A tryptophan in a loop near the start of the chain was the most distinctive residue of this site, which also took in a neighbouring proline, two helices and the serine-bearing loop leading into one of them. The target was a DUF302 domain-containing protein from Rhodocyclales, and the binder a two-helix minibinder of 69 residues. All structures and changes in binding described here came from computation, not experiment.

Target sequence: MAEILSGRWPFGDNAGAGSGRIAGENVEYLVESSKSFSEVVFDLTPVVQRLGFVVFHHEDLGESVRRHGGDYDEESAVFLIGNYPLLEALLSVAPVSCLALPTRLAVFTRDGATWIGCQRPTAQLGDLAGNAQVVRLAGEIEARLIQIIDEAR

Starting binder: SEEAIYQELLRQYEEVVEQGEEFQEERQEIRRRGAGSEEDREKIEEIVAILRILYNQYQFLVEKIKLFQ

Backbone model:
Amino acid sequence: MAEILSGRWPFGDNAGAGSGRIAGENVEYLVESSKSFSEVVFDLTPVVQRLGFVVFHHEDLGESVRRHGGDYDEESAVFLIGNYPLLEALLSVAPVSCLALPTRLAVFTRDGATWIGCQRPTAQLGDLAGNAQVVRLAGEIEARLIQIIDEAR
Amino acid sequence: SEEAIYQELLRQYEEVVEQGEEFQEERQEIRRRGAGSEEDREKIEEIVAILRILYNQYQFLVEKIKLFQ
């Protein structure tokens, strides 16, 4: 019975996205979507959770700027996410890694398109590259972030 | 009773998932035909707002059902 309940939420369809552009090969993973900002933001949370991550915090930067009198008329939001087993493993090996945690996903608009992406953990934790476990964990986190981004786009 | 509460939670869970499936299918249909008009895009935004509410209800129900396990 319990396993029947898991993963049953219907996911958003990427049928209208087509072939979006990818940018930021070495430092970030950043992809274009044909979905609206609100669609990508909504689709992101179920994907994050299905893949074993939690959303710690969501901040709507564009709305915050506008609410405080700014003239920013695009959309911009960030999501702080994490997976507790991966966090435990990384923090235990290299406590200083908390400077790059929790993992952040960003969604924003530019020139009529929605973009979603992240900084690559393998680049963010590069100063710790002499530790093989950190390199491996960063790669594992990055692979999951790419999967999340690819499924939500 | 505890069993009656549990069965009501399961009923609500199934209803929320079914509604979510219906709205996701509606959004997918609009996207399949290209979502080219302003009316289509406005309908998608309306659907997304509804799906957000349903997803919050879904998460609440999953959490409560887990307490019986």

In the starting model, the binder's first helix ran past the target's R8, P10 and F11 and ended with arginines beside its acidic E39 and D43. The second helix lay across the target's F42 and reached its tryptophan, W9. Each trial was compared with the parent, the best design up to that point.

Trial 1 made the edits Y13→E, Q24→S and E45→Q. The binder's Y13 had grazed the target's I4, L5 and R8, Q24 had rested against the target's F11, and E45 had hydrogen-bonded to its S36 and S38. The variant ranked far worse and could not be placed reliably on the target. A neutral amide may have been a poorer partner for the serines than a carboxylate, but any of the edits could have been responsible.

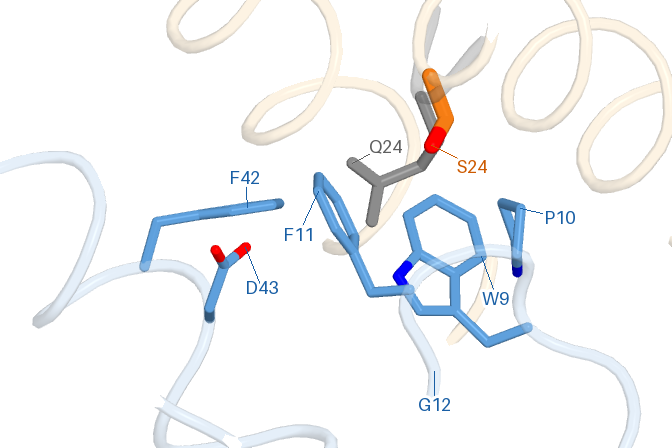
Q24→S near the target's P10 and F11, with the old side chain in gray, the new one in orange and target residues in blue. Each close-up shows one of several predicted models, with close polar atoms joined by dashes; only those that persist from model to model count as bonds in the text.

Trial 2 combined Y13→W, Q24→S and I65→Q, the isoleucine having packed against the target's L5. This design ranked worse, again with an uncertain placement. Shortening residue 24 was common to both trials and so came under suspicion, though both had also changed residue 13.

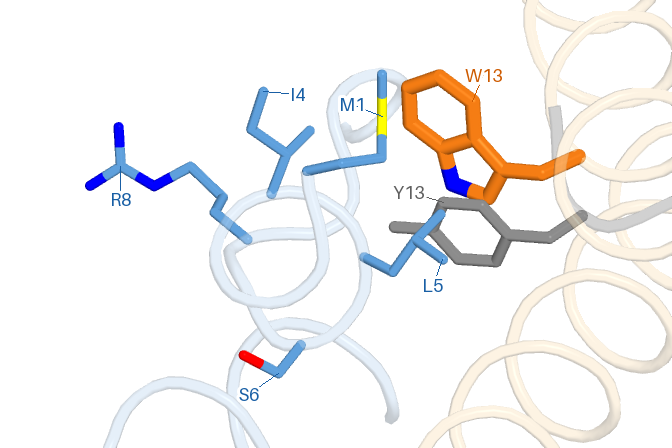
Y13→W beside the target's I4, L5 and R8.

In trial 3 the edits were V17→A, Q28→E and R52→W. V17 had only brushed the target's R8 and P10, and Q28 its D13, while R52 had lain against its F42. The result ranked far better and became the parent. The new W52 covered the target's V41, F42 and T45, although the binder's V48 lost touch with F42. A17 and E28 remained marginal. A broad indole on a largely nonpolar helix face was the likeliest source of the gain, but it was never tested alone.

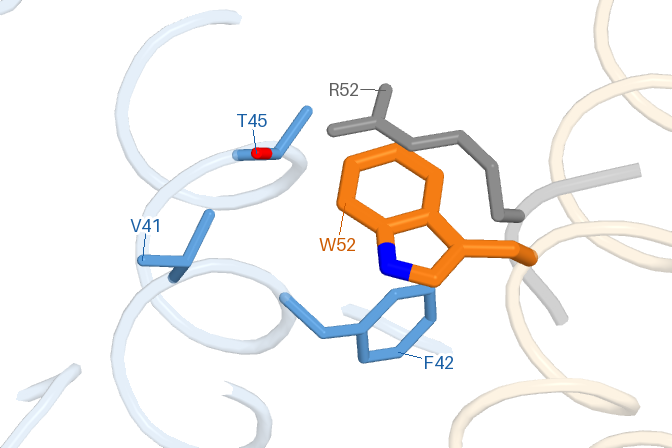
R52→W with the target's V41, F42 and T45.

Trial 4 made a single edit, E18→D, where the glutamate had hardly reached the target's R8. It ranked better and was carried forward. The aspartate formed a salt bridge with R8, and on the other helix the binder's L51 and L54 came to rest against the target's W9. Since the charge was unchanged, the shorter side chain probably just placed it better.

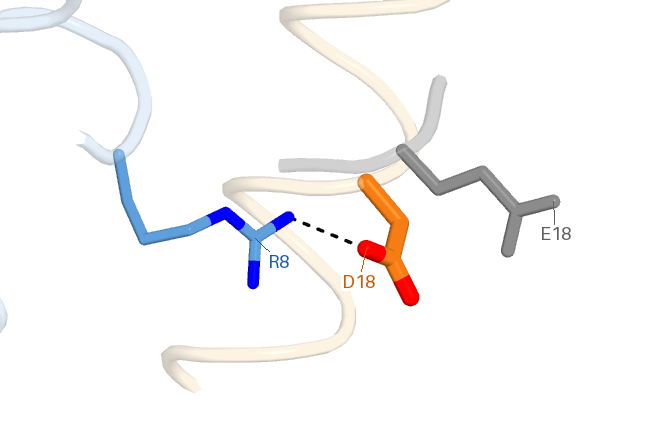
E18→D next to the target's R8.

Trial 5 tried Y55→I. The tyrosine had sat in the middle of the site, packed against the target's W9, P10, F42, T45 and P46 and hydrogen-bonded to its Q49. With isoleucine the design ranked far worse. I55 still met W9, P10 and F42 but fell short of the rest. The binder's W52 also lost the target's T45, and Q59 its bond to Q49. Being hydrophobic was evidently not enough, and the position seemed to need the reach of a large ring.

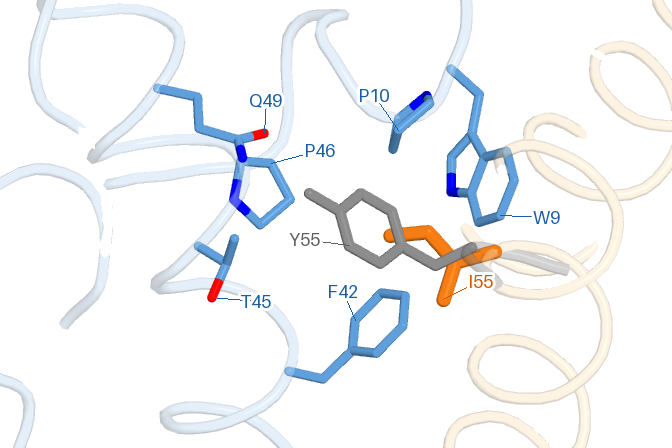
Y55→I among the target's W9, F42, T45, P46 and Q49.

Trial 6 paired Y13→H with Y55→W. In the parent, Y13 leaned on the target's L5 and Y55 occupied the central position just described. The pair ranked better and gave a new parent. H13 lay against the target's R8, while W55 spanned its W9, F42, T45, P46 and Q49, packing on the last instead of hydrogen-bonding to it. The binder's E21 and Q24 engaged the target's P10, although L51 left W9 and E28 came near the like-charged target D13. The larger ring plausibly filled the centre well, but the histidine may have shared the credit.

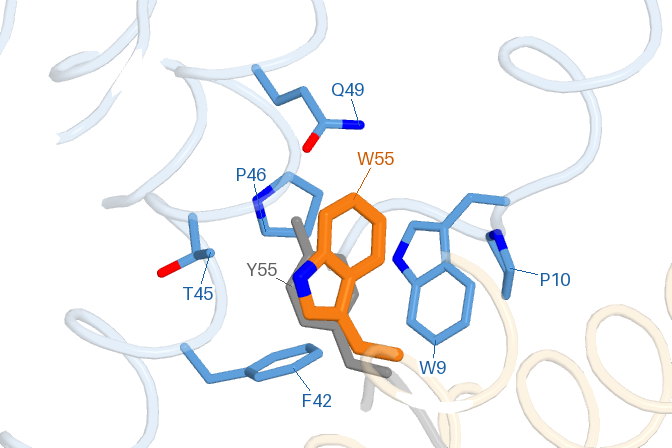
Y55→W among the target's W9, F42, P46 and Q49.

Trial 7 introduced R27→H, R31→Y and E45→K. Both arginines had formed salt bridges with the target's E39, with R27 also pairing with its D43 and R31 bonding to the backbone of its S34. E45 had held the target's serines. This combination ranked far worse, and no dependable model of the complex emerged. The likely cost was removing positive charge from an acidic patch while putting an amine where the serine hydroxyls had met a carboxylate.

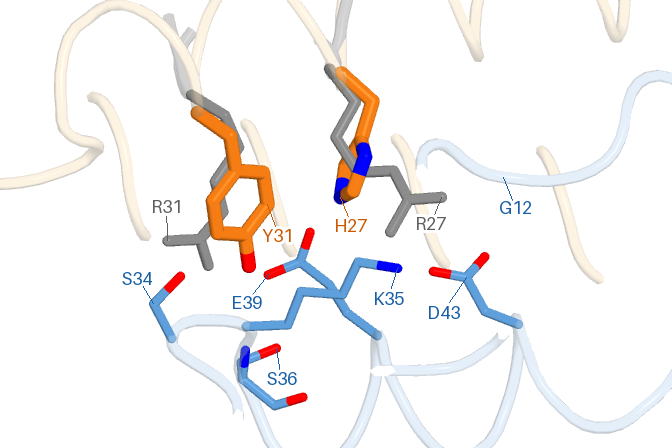
R27→H and R31→Y, laid onto the parent's pose, near the target's S34, E39 and D43.

Trial 8 brought together Q24→F and W55→M. Q24 had touched the target's P10 and hydrogen-bonded to its backbone, and W55 had stretched from the target's W9 to Q49. The design ranked far worse. The binder shifted, with F24 now against W9 and M55 touching W9, P10, F42 and P46 but missing T45 and Q49. That echoed the isoleucine and again suggested a need for a large ring, though the edit at 24 may also have driven the shift.

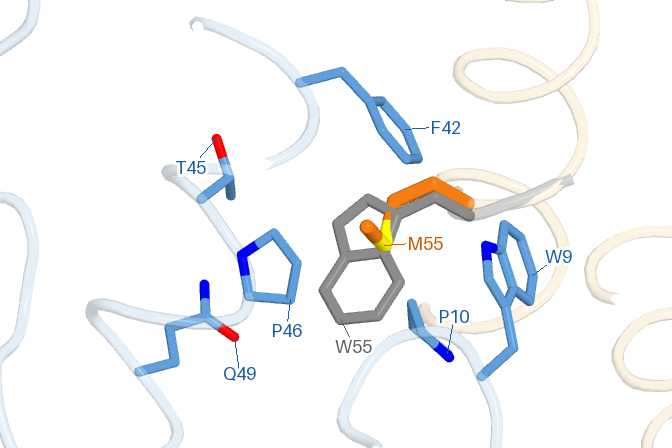
W55→M with the target's W9, P10, F42 and P46.

The edits of trial 9 were E21→R, R27→G and E45→D. They replaced a glutamate resting on the target's P10, the arginine bridging its E39 and D43, and the glutamate bonded to its S36 and S38. The variant ranked far worse, leaving the binding mode unresolved. Glycine offers no salt bridge and tends to loosen a helix, and aspartate may have been too short for the serines, but these effects could not be separated.

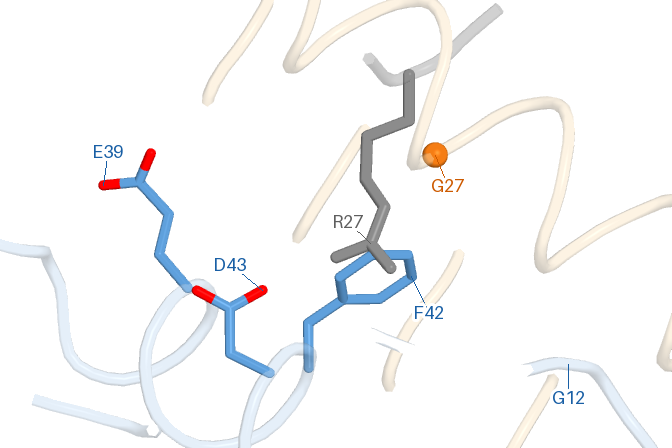
R27→G opposite the target's E39 and D43.

Trial 10 made E21→F and L54→P, at residues that had lain against the target's P10 and W9 respectively. It ranked far worse, with no trustworthy placement. Proline lacks the backbone hydrogen that a helix needs, so it may well have distorted the second helix right beside W55. Little could be concluded about the phenylalanine.

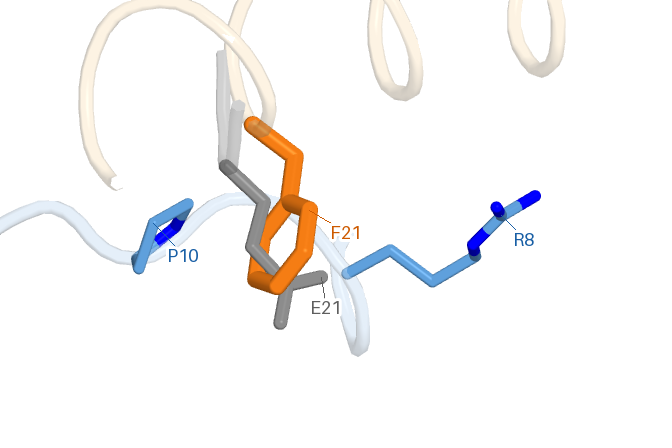
E21→F near the target's R8 and P10.

Trial 11 combined V48→N, W55→F and V62→K. V48 had fitted against the target's S38 and E39, W55 had filled the centre, and V62 had touched the target's L5. The ranking was far worse and the docking uncertain. Two small nonpolar contacts had turned polar while the central ring shrank, so the trial could not show whether phenylalanine alone would have served.

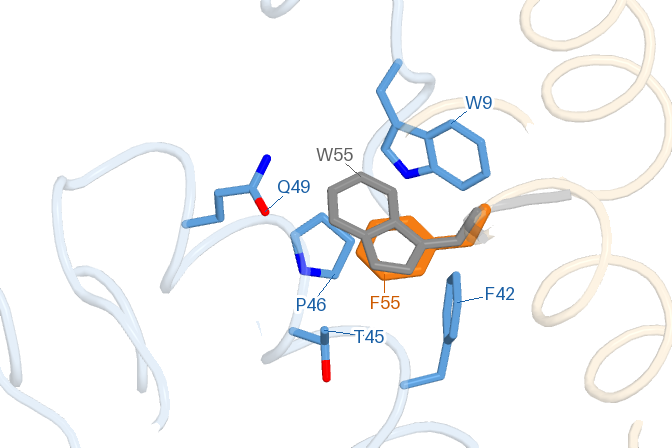
W55→F, laid onto the parent's pose, among the target's W9, F42, P46 and Q49.

Trial 12 returned to the arginines facing the target's E39, D43 and S34, with R27→Q and R31→K. This design ranked far worse and had no convincing position on the target. Because E45 was untouched this time, the result pointed to the arginine pair itself. Glutamine has no charge, and lysine lacks the flat guanidinium group that can bond in several directions. Which loss mattered more remained open.

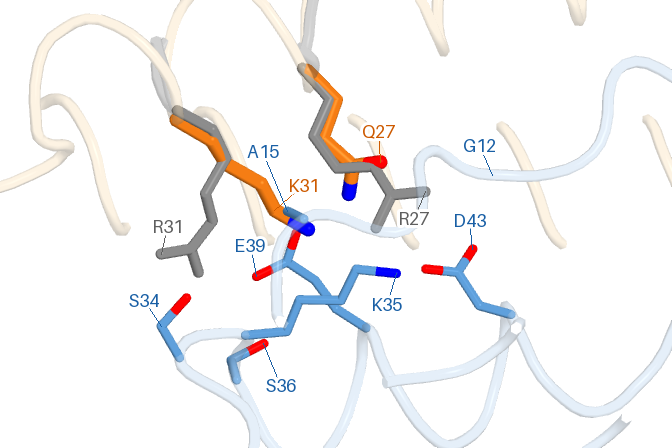
R27→Q and R31→K, laid onto the parent's pose, by the target's S34, E39 and D43.

Trial 13 tested Q59→H, at a glutamine that had hydrogen-bonded to the target's Q49. The edit ranked worse. Histidine kept that bond and added packing against Q49, while on the other helix Q24 lost its bond to the target's P10 and E28 drew away from its D13. The local contacts did not explain the decline.

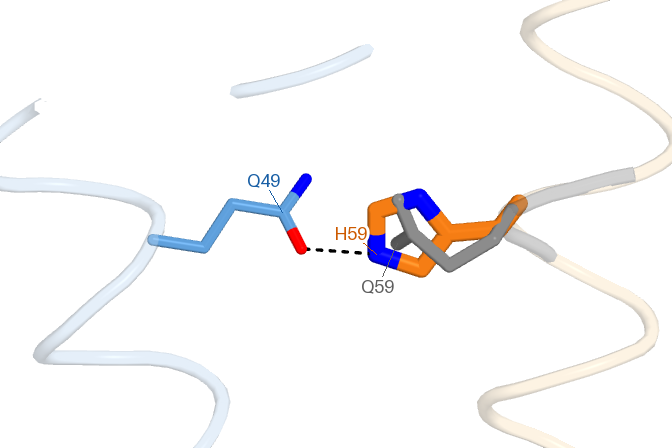
Q59→H beside the target's Q49.

Trial 14 made E21→S and Y58→Q. E21 had touched the target's P10, and Y58 had packed against its L5, R8 and W9, with hydrogen bonds to the backbone of L5 and W9. The variant ranked about level with the parent, which was retained. Neither new residue kept a stable contact. The binder's E14 also lost its salt bridge to the target's R8, and Q24 its bond to P10. Apparently these interactions contributed less than their appearance suggested.

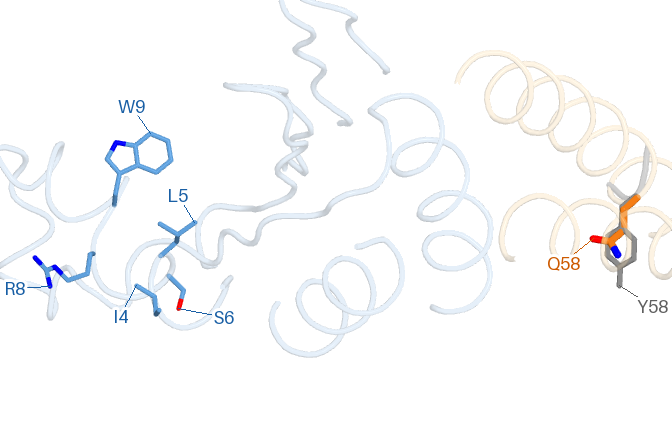
Y58→Q near the target's L5, R8 and W9.

In trial 15 the only edit was I44→H, where the isoleucine had packed against the target's E39. It ranked far worse, and the complex could no longer be modelled with confidence. E39 was also the partner of both binder arginines, so a rigid, polar ring there may have crowded the salt bridges or removed their nonpolar shelter.

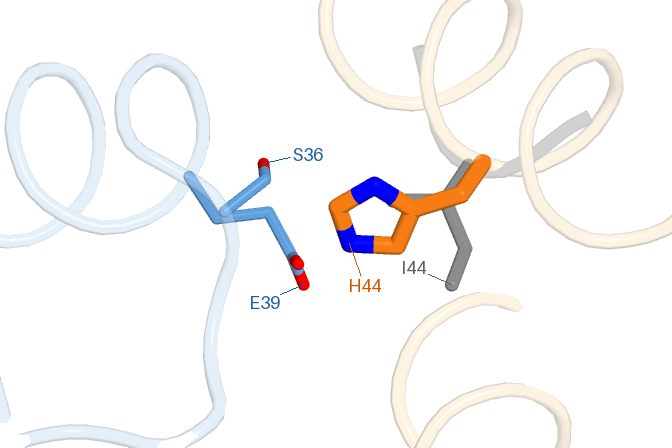
I44→H, laid onto the parent's pose, next to the target's S36 and E39.

Trial 16 made V48→Y, Q59→N and I65→Q. V48 had sat against the target's S38 and E39, Q59 had bonded to its Q49, and I65 by now had no lasting contact. Together they ranked far worse, without a credible docked arrangement. Tyrosine may have been too bulky for the valine's place, and asparagine too short to reach Q49.

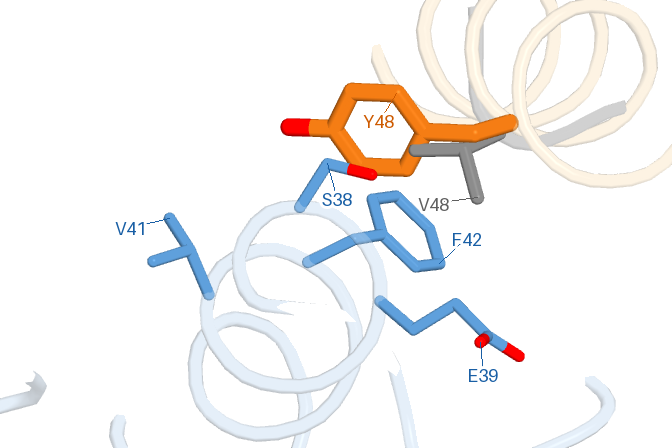
V48→Y, laid onto the parent's pose, by the target's S38, E39 and F42.

Trial 17 made Y58→I on its own, removing the ring that had lain along the target's L5, R8 and W9. The ranking was essentially unchanged, and the parent stayed. I58 made no consistent contact, and the binder's E14 and Q24 lost the same bonds as in trial 14. Both replacements thus suggested that this tyrosine was dispensable, for reasons the contacts did not reveal.

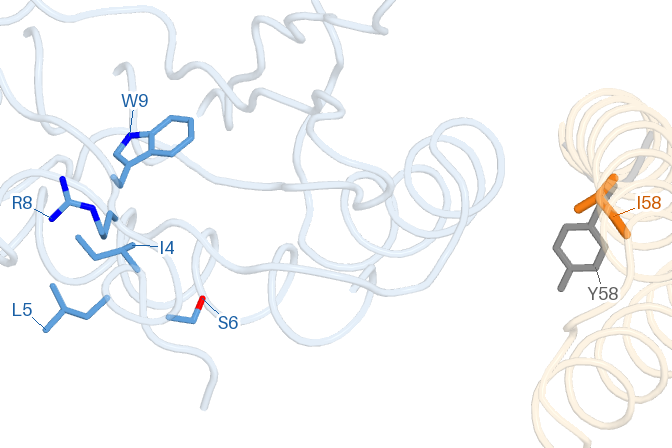
Y58→I near the target's L5, R8 and W9.

The best design overall was that of trial 6, carrying Y13→H, V17→A, E18→D, Q28→E, R52→W and Y55→W. It ranked far better than the start, and its interface was predicted with confidence.

Final binder: SEEAIYQELLRQHEEVADQGEEFQEEREEIRRRGAGSEEDREKIEEIVAILWILWNQYQFLVEKIKLFQ

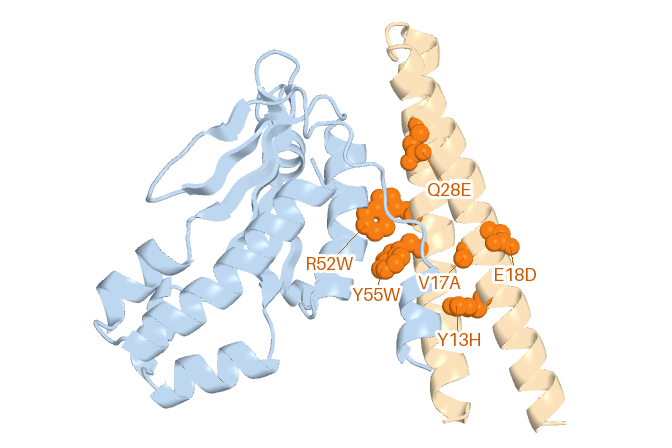
The final complex, with the target in pale blue, the binder in pale orange and the side chains changed from the start as orange spheres.

For this target, the predictions favored large aromatic side chains over the surface formed by its W9, F42, T45 and P46. That meant tryptophan or tyrosine at binder position 55, reaching as far as the target's Q49, and probably tryptophan at 52. Around the target's E39 and D43 they favored arginines at 27 and 31 with isoleucine at 44. Aspartate at 18 suited the target's R8, and glutamine did better than histidine at 59. Glutamine at 24, glutamate at 45 and valine at 48 looked worth keeping, although they were only ever changed alongside other residues.

The predictions argued against a smaller, nonaromatic residue at 55, replacing the arginine pair, histidine at 44 and, probably, proline within the second helix. Position 58 tolerated change despite its extensive contacts, whereas the modest-looking contact at 44 did not, so the amount a residue touched was a poor guide to its importance for predicted binding.